# Fitting an antibody to a helical face of a restriction endonuclease

How can antibody loops grip a surface that mixes charged side chains, amides and small nonpolar patches? Polar groups need partners when they give up water, while nonpolar patches need side chains of matching shape. This site, formed by helices and loops of a restriction endonuclease from Pseudomonadota, poses both problems.

Target sequence: MPKKNTNARYRTEAFERQNGRCIYCDAQMWLGGALAQRAFGEAHGIRPRAARAFKATAEHLVPRQNGGRTDRDNIAAACRLCNMRRHRRKWQLTPEQFRAHVQRRLAAGRWR

Starting antibody Fv: VH: QVQLQESGPGLVAPSQSLSITCTVSGFSLSVLNINWVRQPPGKGLEWLGMIGYKGDTNYNSALKSRLSISKDNSKSQVFLKMNSLHTDDTARYYCARKYIGNLVYWGQGTTVTVSS VL: DIVLTQSPASLSASVGETVTITCRASGNIRSYLAWYQQKQGKSPQLLVYYNKILLDGVPSRFSGSGSGTQYSLKINSLQPDDFGSYYCQHNDFFYITFGGGTKLEIK

Predicted starting complex, target first:
């Protein structure tokens, strides 16, 4: 089974059980292509380019670089911004630690 | 092959309780949420409520005092209970699951008639 | 609580005509609106989500439009298979609301 299809399937399941909200920042996310991105931007009063940050992505709770597998228990839905920032960090945080970090930054107005 | 199937009592007397079972296959109730919708004969769709993968529930505010949704993950079953039935509760009852934020997978529905 | 008001409640039209069904929301729903088709004796089927996105396999003669509190479903060049009932639906991810429906009948 292609890895891309498995990621998308588990990401979509996670999106549905999370009520469409990012596991880290709690922002509403979107799924789909360019039409969905534009619709999200219009709905939230932001440019389509800025709406890209809110796209739902397959979030590996244990990162692949640390041996994390693409399975249902290891995949959550996170917005593109949170996913990218977590996996670019020099020091890995657990999902719980990263959520606390994101929530602190949001409360300070310093995440987006 | 996602499937949902409703099973209900058919005929129930007023003031009694309604119990409907939704049996699912092709996915796990520990992973995904289930919604309930009804449709009175010749009338529109009415959302009743949902049960989340963790067992948390949300209900239509107009019906909340009479509704209870529960599930058994090991049996792949979701249960809808409605108390204090009225003849206005006569409807076809559906369970449904979301895909990309929208109700895409529906059962065929089961008709419940509330009559003396 | 968001209330959706559909109009008209019923509509008669001939094959080949173009029809428009409207859905008005009691508050701004920010294009979180879907359209469902239901044929006699069948379960509802999703046609359009996010106001404008067609589900795969839905003909392009269906289109959604609108914003804020006012939305429409347009059906160009009606086909025999298009007759049935149509529902708008708002979904805020925690609660779901349906419009009252529009019955589209063959003239």
């Amino acid at each position: 089974m292609p890895k891309k299809n498995t990621n998308a399937r588990y990401r979509t399941e996670a999106f549905e059980r999370q009520n469409g909200r990012c596991i880290y920042c709690d922002a509403q996310m979107w799924l789909g292509g360019a039409l969905a991105q534009r619709a999200f931007g219009e709905a939230h009063g932001i440019r389509p380019r800025a709406a890209r940050a809110f796209k739902a992505t397959a979030e590996h709770l244990v990162p692949r670089q640390n041996g994390g597998r693409t399975d249902r228990d290891n995949i959550a839905a996170a917005c593109r911004l949170c996913n990218m920032r977590r996996h670019r960090r020099k020091w890995q945080l657990t999902p719980e630690q990263f959520r606390a970090h994101v929530q602190r930054r949001l409360a300070a107005g310093r995440w987006r | 092959q996602v499937q949902l199937q409703e099973s209900g009592p058919g005929l129930v007397a007023p003031s009694q309780s309604l119990s409907i079972t939704c049996t699912v296959s092709g996915f796990s109730l520990s992973v995904l949420n289930i919604n309930w919708v009804r449709q009175p004969p010749g009338k529109g769709l009415e959302w009743l409520g949902m049960i989340g993968y963790k067992g948390d529930t949300n209900y239509n505010s107009a019906l909340k005092s009479r509704l209870s949704i529960s599930k058994d993950n090991s049996k792949s079953q979701v249960f809808l209970k409605m108390n204090s039935l009225h003849t206005d509760d006569t409807a076809r009852y559906y369970c449904a699951r979301k895909y990309i934020g929208n109700l895409v997978y529906w059962g065929q529905g089961t008709t419940v008639t509330v009559s003396s | 609580d968001i209330v959706l008001t559909q109009s008209p409640a019923s509509l008669s039209a001939s094959v080949g005509e173009t029809v428009t069904i409207t859905c008005r929301a009691s508050g701004n729903i920010r294009s979180y609106l879907a359209w469902y088709q239901q044929k006699q004796g069948k379960s509802p089927q999703l046609l359009v989500y996010y106001n404008k996105i067609l589900l795969d396999g839905v003909p392009s003669r269906f289109s959604g439009s609108g914003s804020g509190t006012q939305y429409s479903l347009k059906i160009n060049s009606l086909q025999p298979d298009d007759f049935g009932s149509y529902y708008c639906q708002h979904n805020d991810f925690f609660y779901i609301t349906f419009g009252g429906g529009t019955k589209l009948e063959i003239k």

All structures and binding effects described here are computed, and however plausible, none has been measured. The prefixes H: and L: mark the antibody's heavy and light chains, each numbered sequentially, and unprefixed residues belong to the target. Each round alters the working design, the best one so far.

## The heavy loops and the edge of CDR-L1

Round 1 changes H:Val31 to Thr in CDR-H1 and L:Arg30 to Gly in CDR-L1. The valine lies against Glu13 and Arg72, the arginine against Ala43. The pair is predicted to be tolerated, with no clear gain, and is not kept. Threonine retains only Arg72 and glycine scarcely reaches Ala43, while L:Tyr50 gains contact with Ala39. Small losses and gains may cancel.

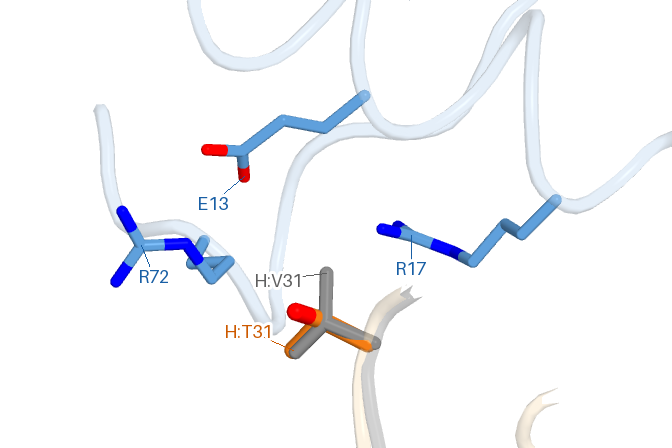
H:Val31 to Thr near Glu13, Arg17 and Arg72, with the old side chain gray, the new one orange and target residues blue. In every panel, a dashed line is a polar contact in that particular model; a bond that most other predictions lack is treated as absent in the text.

Round 2 changes H:Ile100 to Tyr in CDR-H3 and L:Ile29 to Val in CDR-L1. H:Ile100 touches Leu31 and hydrogen-bonds through its backbone to Glu16, whereas L:Ile29 has no lasting target contact. Predicted affinity increases, and both replacements enter the working design. Tyrosine preserves the old contacts and also reaches Thr12, while the valine stays clear of the target. L:Tyr50 meets Ala39, and L:Tyr32 loses a hydrogen bond to Gln28. The ring's broader coverage is a plausible cause, although neither replacement is tested alone.

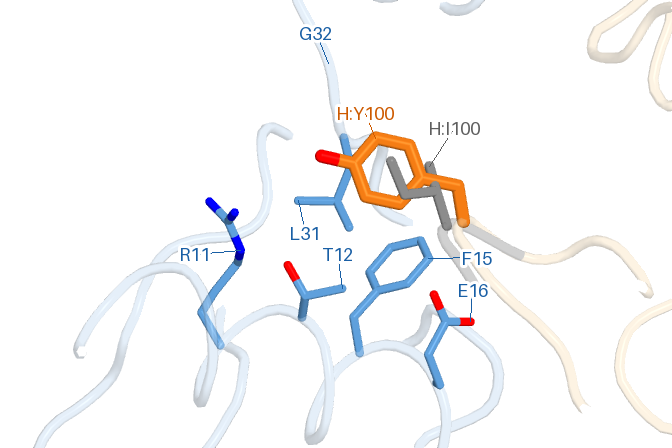
H:Ile100 to Tyr beside Arg11, Thr12, Phe15, Glu16, Leu31 and Gly32.

## CDR-H3, CDR-L3 and the surface around Ala43

Round 3 changes H:Tyr99 to His and, in CDR-L3, L:Phe93 to Thr. The old rings rest on Thr12 and Gln28, respectively. This combination is predicted to be damaging and is discarded. Histidine only grazes Thr12 and Glu16, and threonine hydrogen-bonds to Arg21. L:Tyr32 now touches Gln28, but L:Phe94 leaves Asn19. An exposed hydrogen bond, competing with water, may be poor payment for lost aromatic surface.

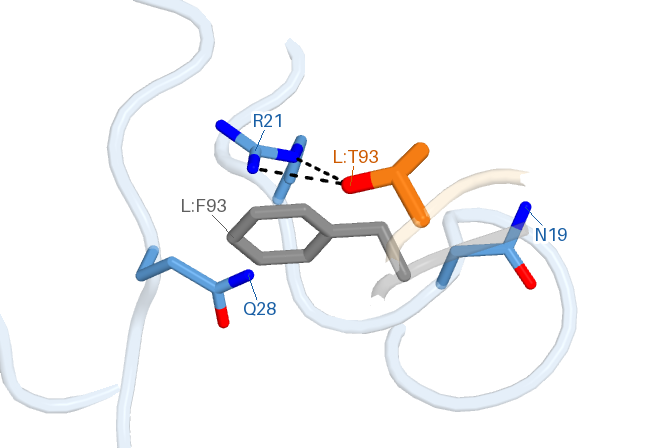
L:Phe93 to Thr near Asn19, Arg21 and Gln28.

Round 4 changes L:Ser31 to Val, at a CDR-L1 position where serine just brushes Ala43. The replacement is predicted to be advantageous and is carried forward. Valine sits properly against the alanine. Its branched hydrocarbon probably covers the target's methyl group better than a small, water-seeking hydroxyl can.

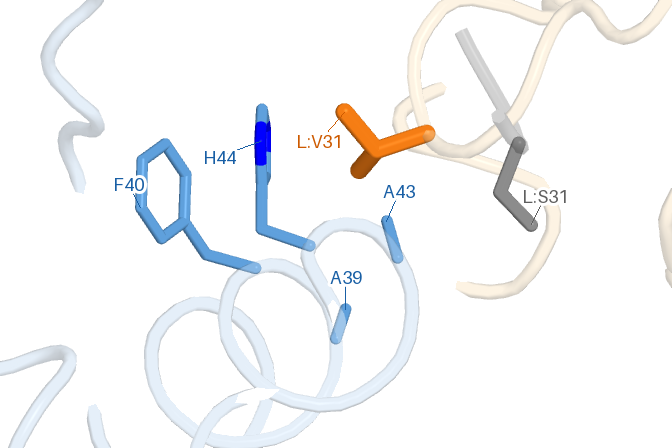
L:Ser31 to Val facing Ala39, Phe40, Ala43 and His44.

## Contacts with Arg17 and His44

Round 5 changes H:Asn33 to Ile in CDR-H1 and L:Tyr32 to Leu in CDR-L1. The asparagine lies against Arg17, and the tyrosine hydrogen-bonds to His44. Predicted affinity decreases sharply, so neither is kept. No reliable bound arrangement emerges, leaving no new contacts to read. Both replacements remove polar groups, but this round cannot divide the blame.

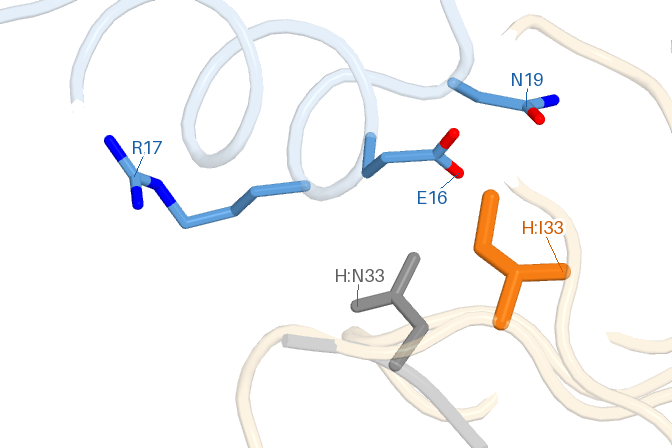
H:Asn33 to Ile near Glu16, Arg17 and Asn19.

Round 6 changes only H:Asn33 to Gln, lengthening the side chain beside Arg17 by a methylene group. The replacement is predicted to be severely damaging and is dropped. Again the complex cannot be modelled with confidence. Since glutamine retains the amide, polarity alone seems insufficient: the position probably requires asparagine's particular reach and shape.

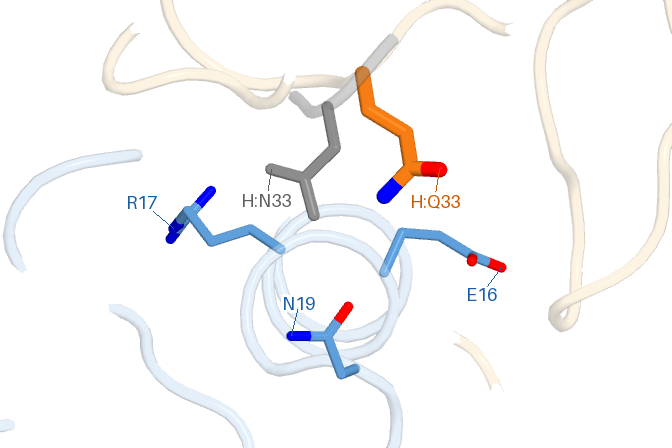
H:Asn33 to Gln near Glu16, Arg17 and Asn19.

Round 7 changes L:Tyr32 to Ile, replacing the hydrogen-bond partner of His44. Predicted affinity decreases, and tyrosine stays. Isoleucine makes only a glancing contact with Ala43, and L:Phe94 loses Asn19. A short aliphatic side chain apparently cannot stand in for a long ring with a polar tip.

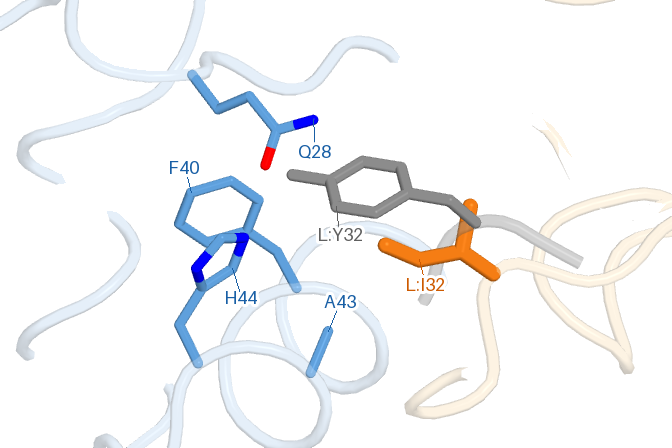
L:Tyr32 to Ile among Gln28, Phe40, Ala43 and His44.

## The third loops and the light-chain flank

Round 8 changes H:Tyr99 to Met and L:Phe93 to Ser, revisiting the rings against Thr12 and Gln28. The pair is predicted to be damaging and is set aside. Serine hydrogen-bonds to Gln28 and the backbone of Asn19, but methionine merely skims Glu16. H:Tyr100 loses its packing with Thr12 and Leu31, and H:Leu32 loses Glu16. As in round 3, new hydrogen bonds seem unable to offset poorer packing.

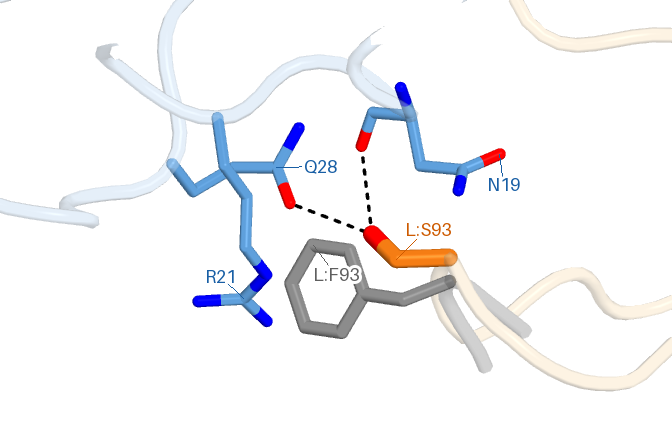
L:Phe93 to Ser near Asn19, Arg21 and Gln28.

Round 9 changes L:Arg30 to Leu and L:Ile53 to Pro. The arginine touches Ala43, while the isoleucine, in CDR-L2, covers Leu35 and Ala36. Predicted affinity decreases greatly, and the working design stands. The model gives no dependable placement of the antibody. Proline could distort the loop and uncover the nonpolar patch. The tolerance of glycine at position 30 in round 1 makes proline the likelier culprit, without clearing leucine.

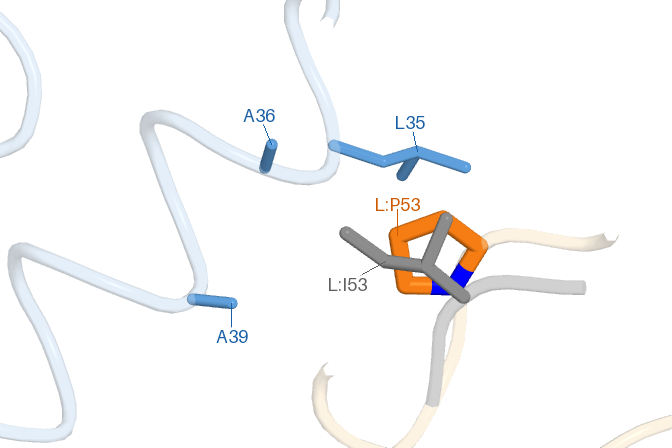
L:Ile53 to Pro beside Leu35, Ala36 and Ala39.

## Around Glu16 and Asn19

Round 10 changes H:Leu32 to Tyr in CDR-H1, where leucine nestles against Glu13 and Glu16. This is predicted to be highly damaging, so leucine remains. With no trustworthy bound structure, the cause is uncertain, but the longer, rigid ring may not fit the space.

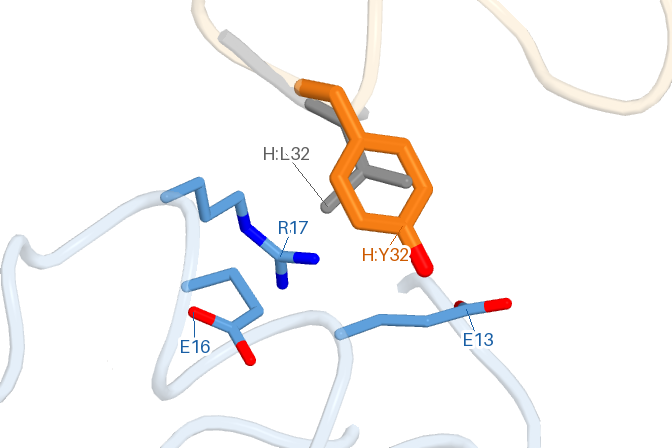
H:Leu32 to Tyr near Glu13, Glu16 and Arg17.

Round 11 changes H:Tyr100 to Ile, its original identity, and H:Gly101 to His. Both old residues hydrogen-bond to Glu16 through their backbones, and the tyrosine also covers Thr12 and Leu31. Predicted affinity decreases, and the pair is rejected. Isoleucine keeps only the backbone bond. Histidine touches Phe15 but loses the bond to Glu16, and L:Phe94 parts from Asn19. Reduced coverage and a loop shifted by the added side chain could each contribute.

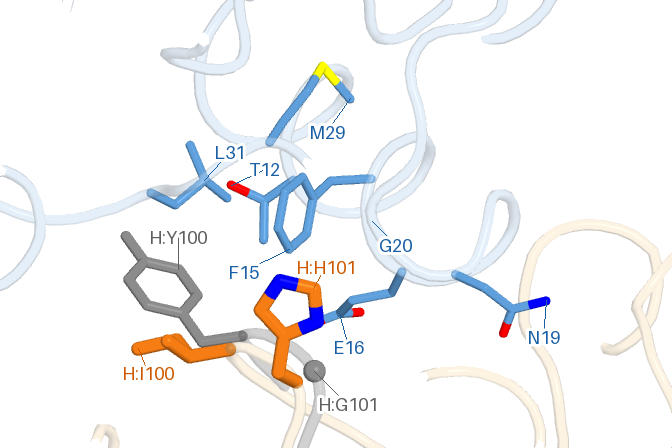
H:Tyr100 to Ile and H:Gly101 to His, with Thr12, Phe15, Glu16, Asn19, Gly20, Met29 and Leu31.

Round 12 changes L:Phe94 to Leu at a CDR-L3 position resting on Asn19. The replacement is predicted to be tolerated but brings no clear benefit, so phenylalanine stays. Leucine maintains the contact, suggesting that nonpolar bulk serves here even without a ring.

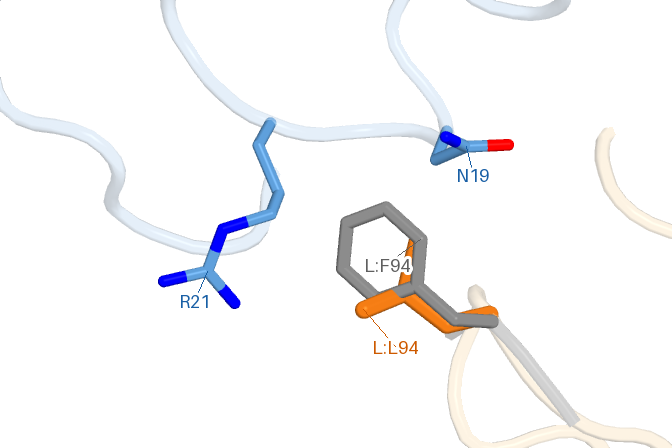
L:Phe94 to Leu near Asn19 and Arg21.

## CDR-L1 and the heavy-chain loops

Round 13 changes L:Val31 to Lys and L:Tyr32 to Thr. The valine contacts Ala43, and the tyrosine hydrogen-bonds to His44. Predicted affinity decreases steeply, and both are discarded. Lysine still touches Ala43, but threonine has no persistent partner. H:Lys98 gains a hydrogen bond to Asn19 and L:Ile53 reaches Ala39, yet H:Tyr99 loses Thr12, L:Arg30 loses Ala43 and L:Phe93 loses Gln28. Such scattered changes suggest that the antibody shifts. Removing the tyrosine probably contributes, as in round 7, while lysine's share is unknown.

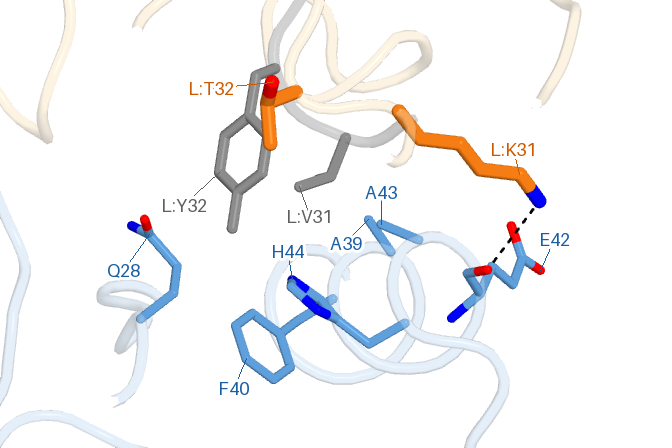
L:Val31 to Lys and L:Tyr32 to Thr, with Gln28, Ala39, Phe40, Glu42, Ala43 and His44.

Round 14 changes H:Val31 to Thr and, in CDR-H2, H:Asn58 to Tyr. The valine touches Glu13 and Arg72, while the asparagine makes no consistent target contact. Together they are predicted to be advantageous and join the working design. Threonine retains only Arg72, and the tyrosine does not engage the target. Elsewhere, L:Phe93 gains Phe15 and H:Leu32 loses Glu16. These contacts do not clearly explain the gain, and neither replacement can be credited alone.

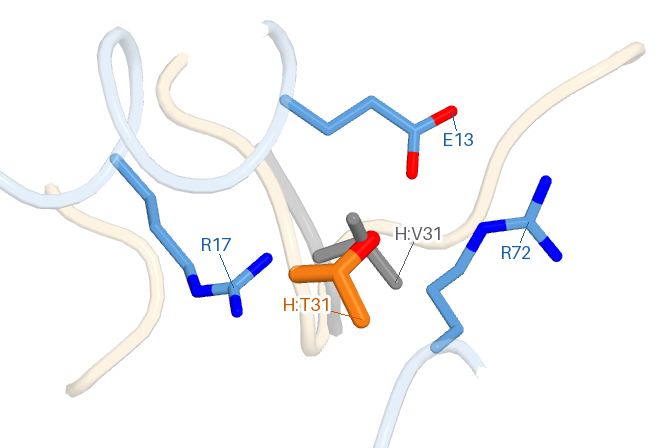
H:Val31 to Thr near Glu13, Arg17 and Arg72.

Round 15 changes H:Tyr99 to Gly, removing the side chain that lies against Thr12. Predicted affinity decreases, and tyrosine is retained. Glycine hardly meets Glu16, and neighboring H:Tyr100 also loses Thr12. The ring at 99 therefore seems both to cover the target and to help position its neighbor, consistent with rounds 3 and 8.

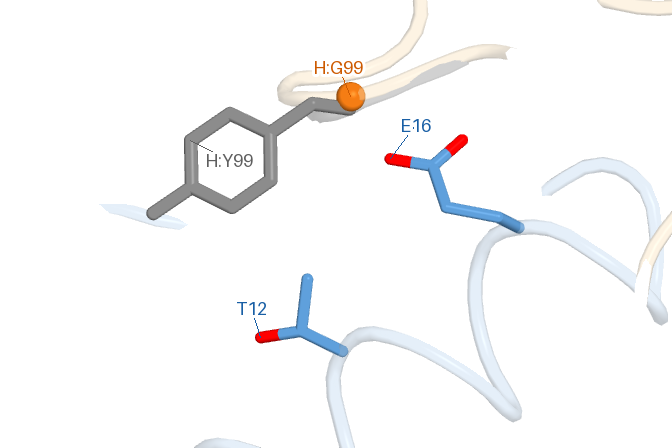
H:Tyr99 to Gly near Thr12 and Glu16.

## The assembled interface

The best design is the one from round 14, with a confidently modelled interface and far higher predicted affinity than the start. It carries H:Val31 to Thr, H:Asn58 to Tyr, H:Ile100 to Tyr, L:Ile29 to Val and L:Ser31 to Val.

Final sequence: VH: QVQLQESGPGLVAPSQSLSITCTVSGFSLSTLNINWVRQPPGKGLEWLGMIGYKGDTYYNSALKSRLSISKDNSKSQVFLKMNSLHTDDTARYYCARKYYGNLVYWGQGTTVTVSS VL: DIVLTQSPASLSASVGETVTITCRASGNVRVYLAWYQQKQGKSPQLLVYYNKILLDGVPSRFSGSGSGTQYSLKINSLQPDDFGSYYCQHNDFFYITFGGGTKLEIK

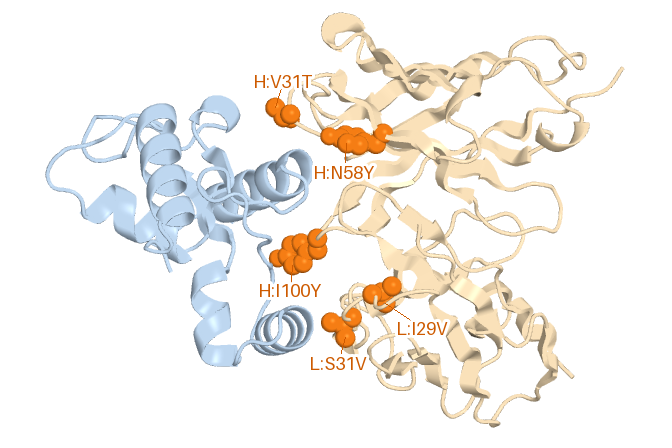
The final complex, with the target pale blue, the antibody pale orange and side chains that differ from the start shown as orange spheres.

On the heavy chain, the predictions favor tyrosines at 99 and 100, covering Thr12 and Leu31, and a glycine at 101, with the backbones of 100 and 101 bonded to Glu16. They favor leucine at H:32 against Glu13 and a short amide at H:33. In the final model, H:Asn33 hydrogen-bonds to Asn19 and the backbone of Glu16, which may explain its sensitivity to length.

On the light chain, they favor a compact nonpolar residue at 31 against Ala43 and tyrosine at 32 to reach His44. L:Tyr50 and L:Ile53 cover the patch formed by Leu35, Ala36 and Ala39. L:Phe93 spans Phe15, Asn19 and Gln28, although its replacements were tested only in pairs, and position 94 accepts phenylalanine or leucine.

The predictions argue against enlarging H:Asn33 or H:Leu32, shortening H:Tyr99 or L:Tyr32 and, less certainly, placing proline at L:53. Overall, they favor close packing around the existing hydrogen bonds over giving up rings to make new ones.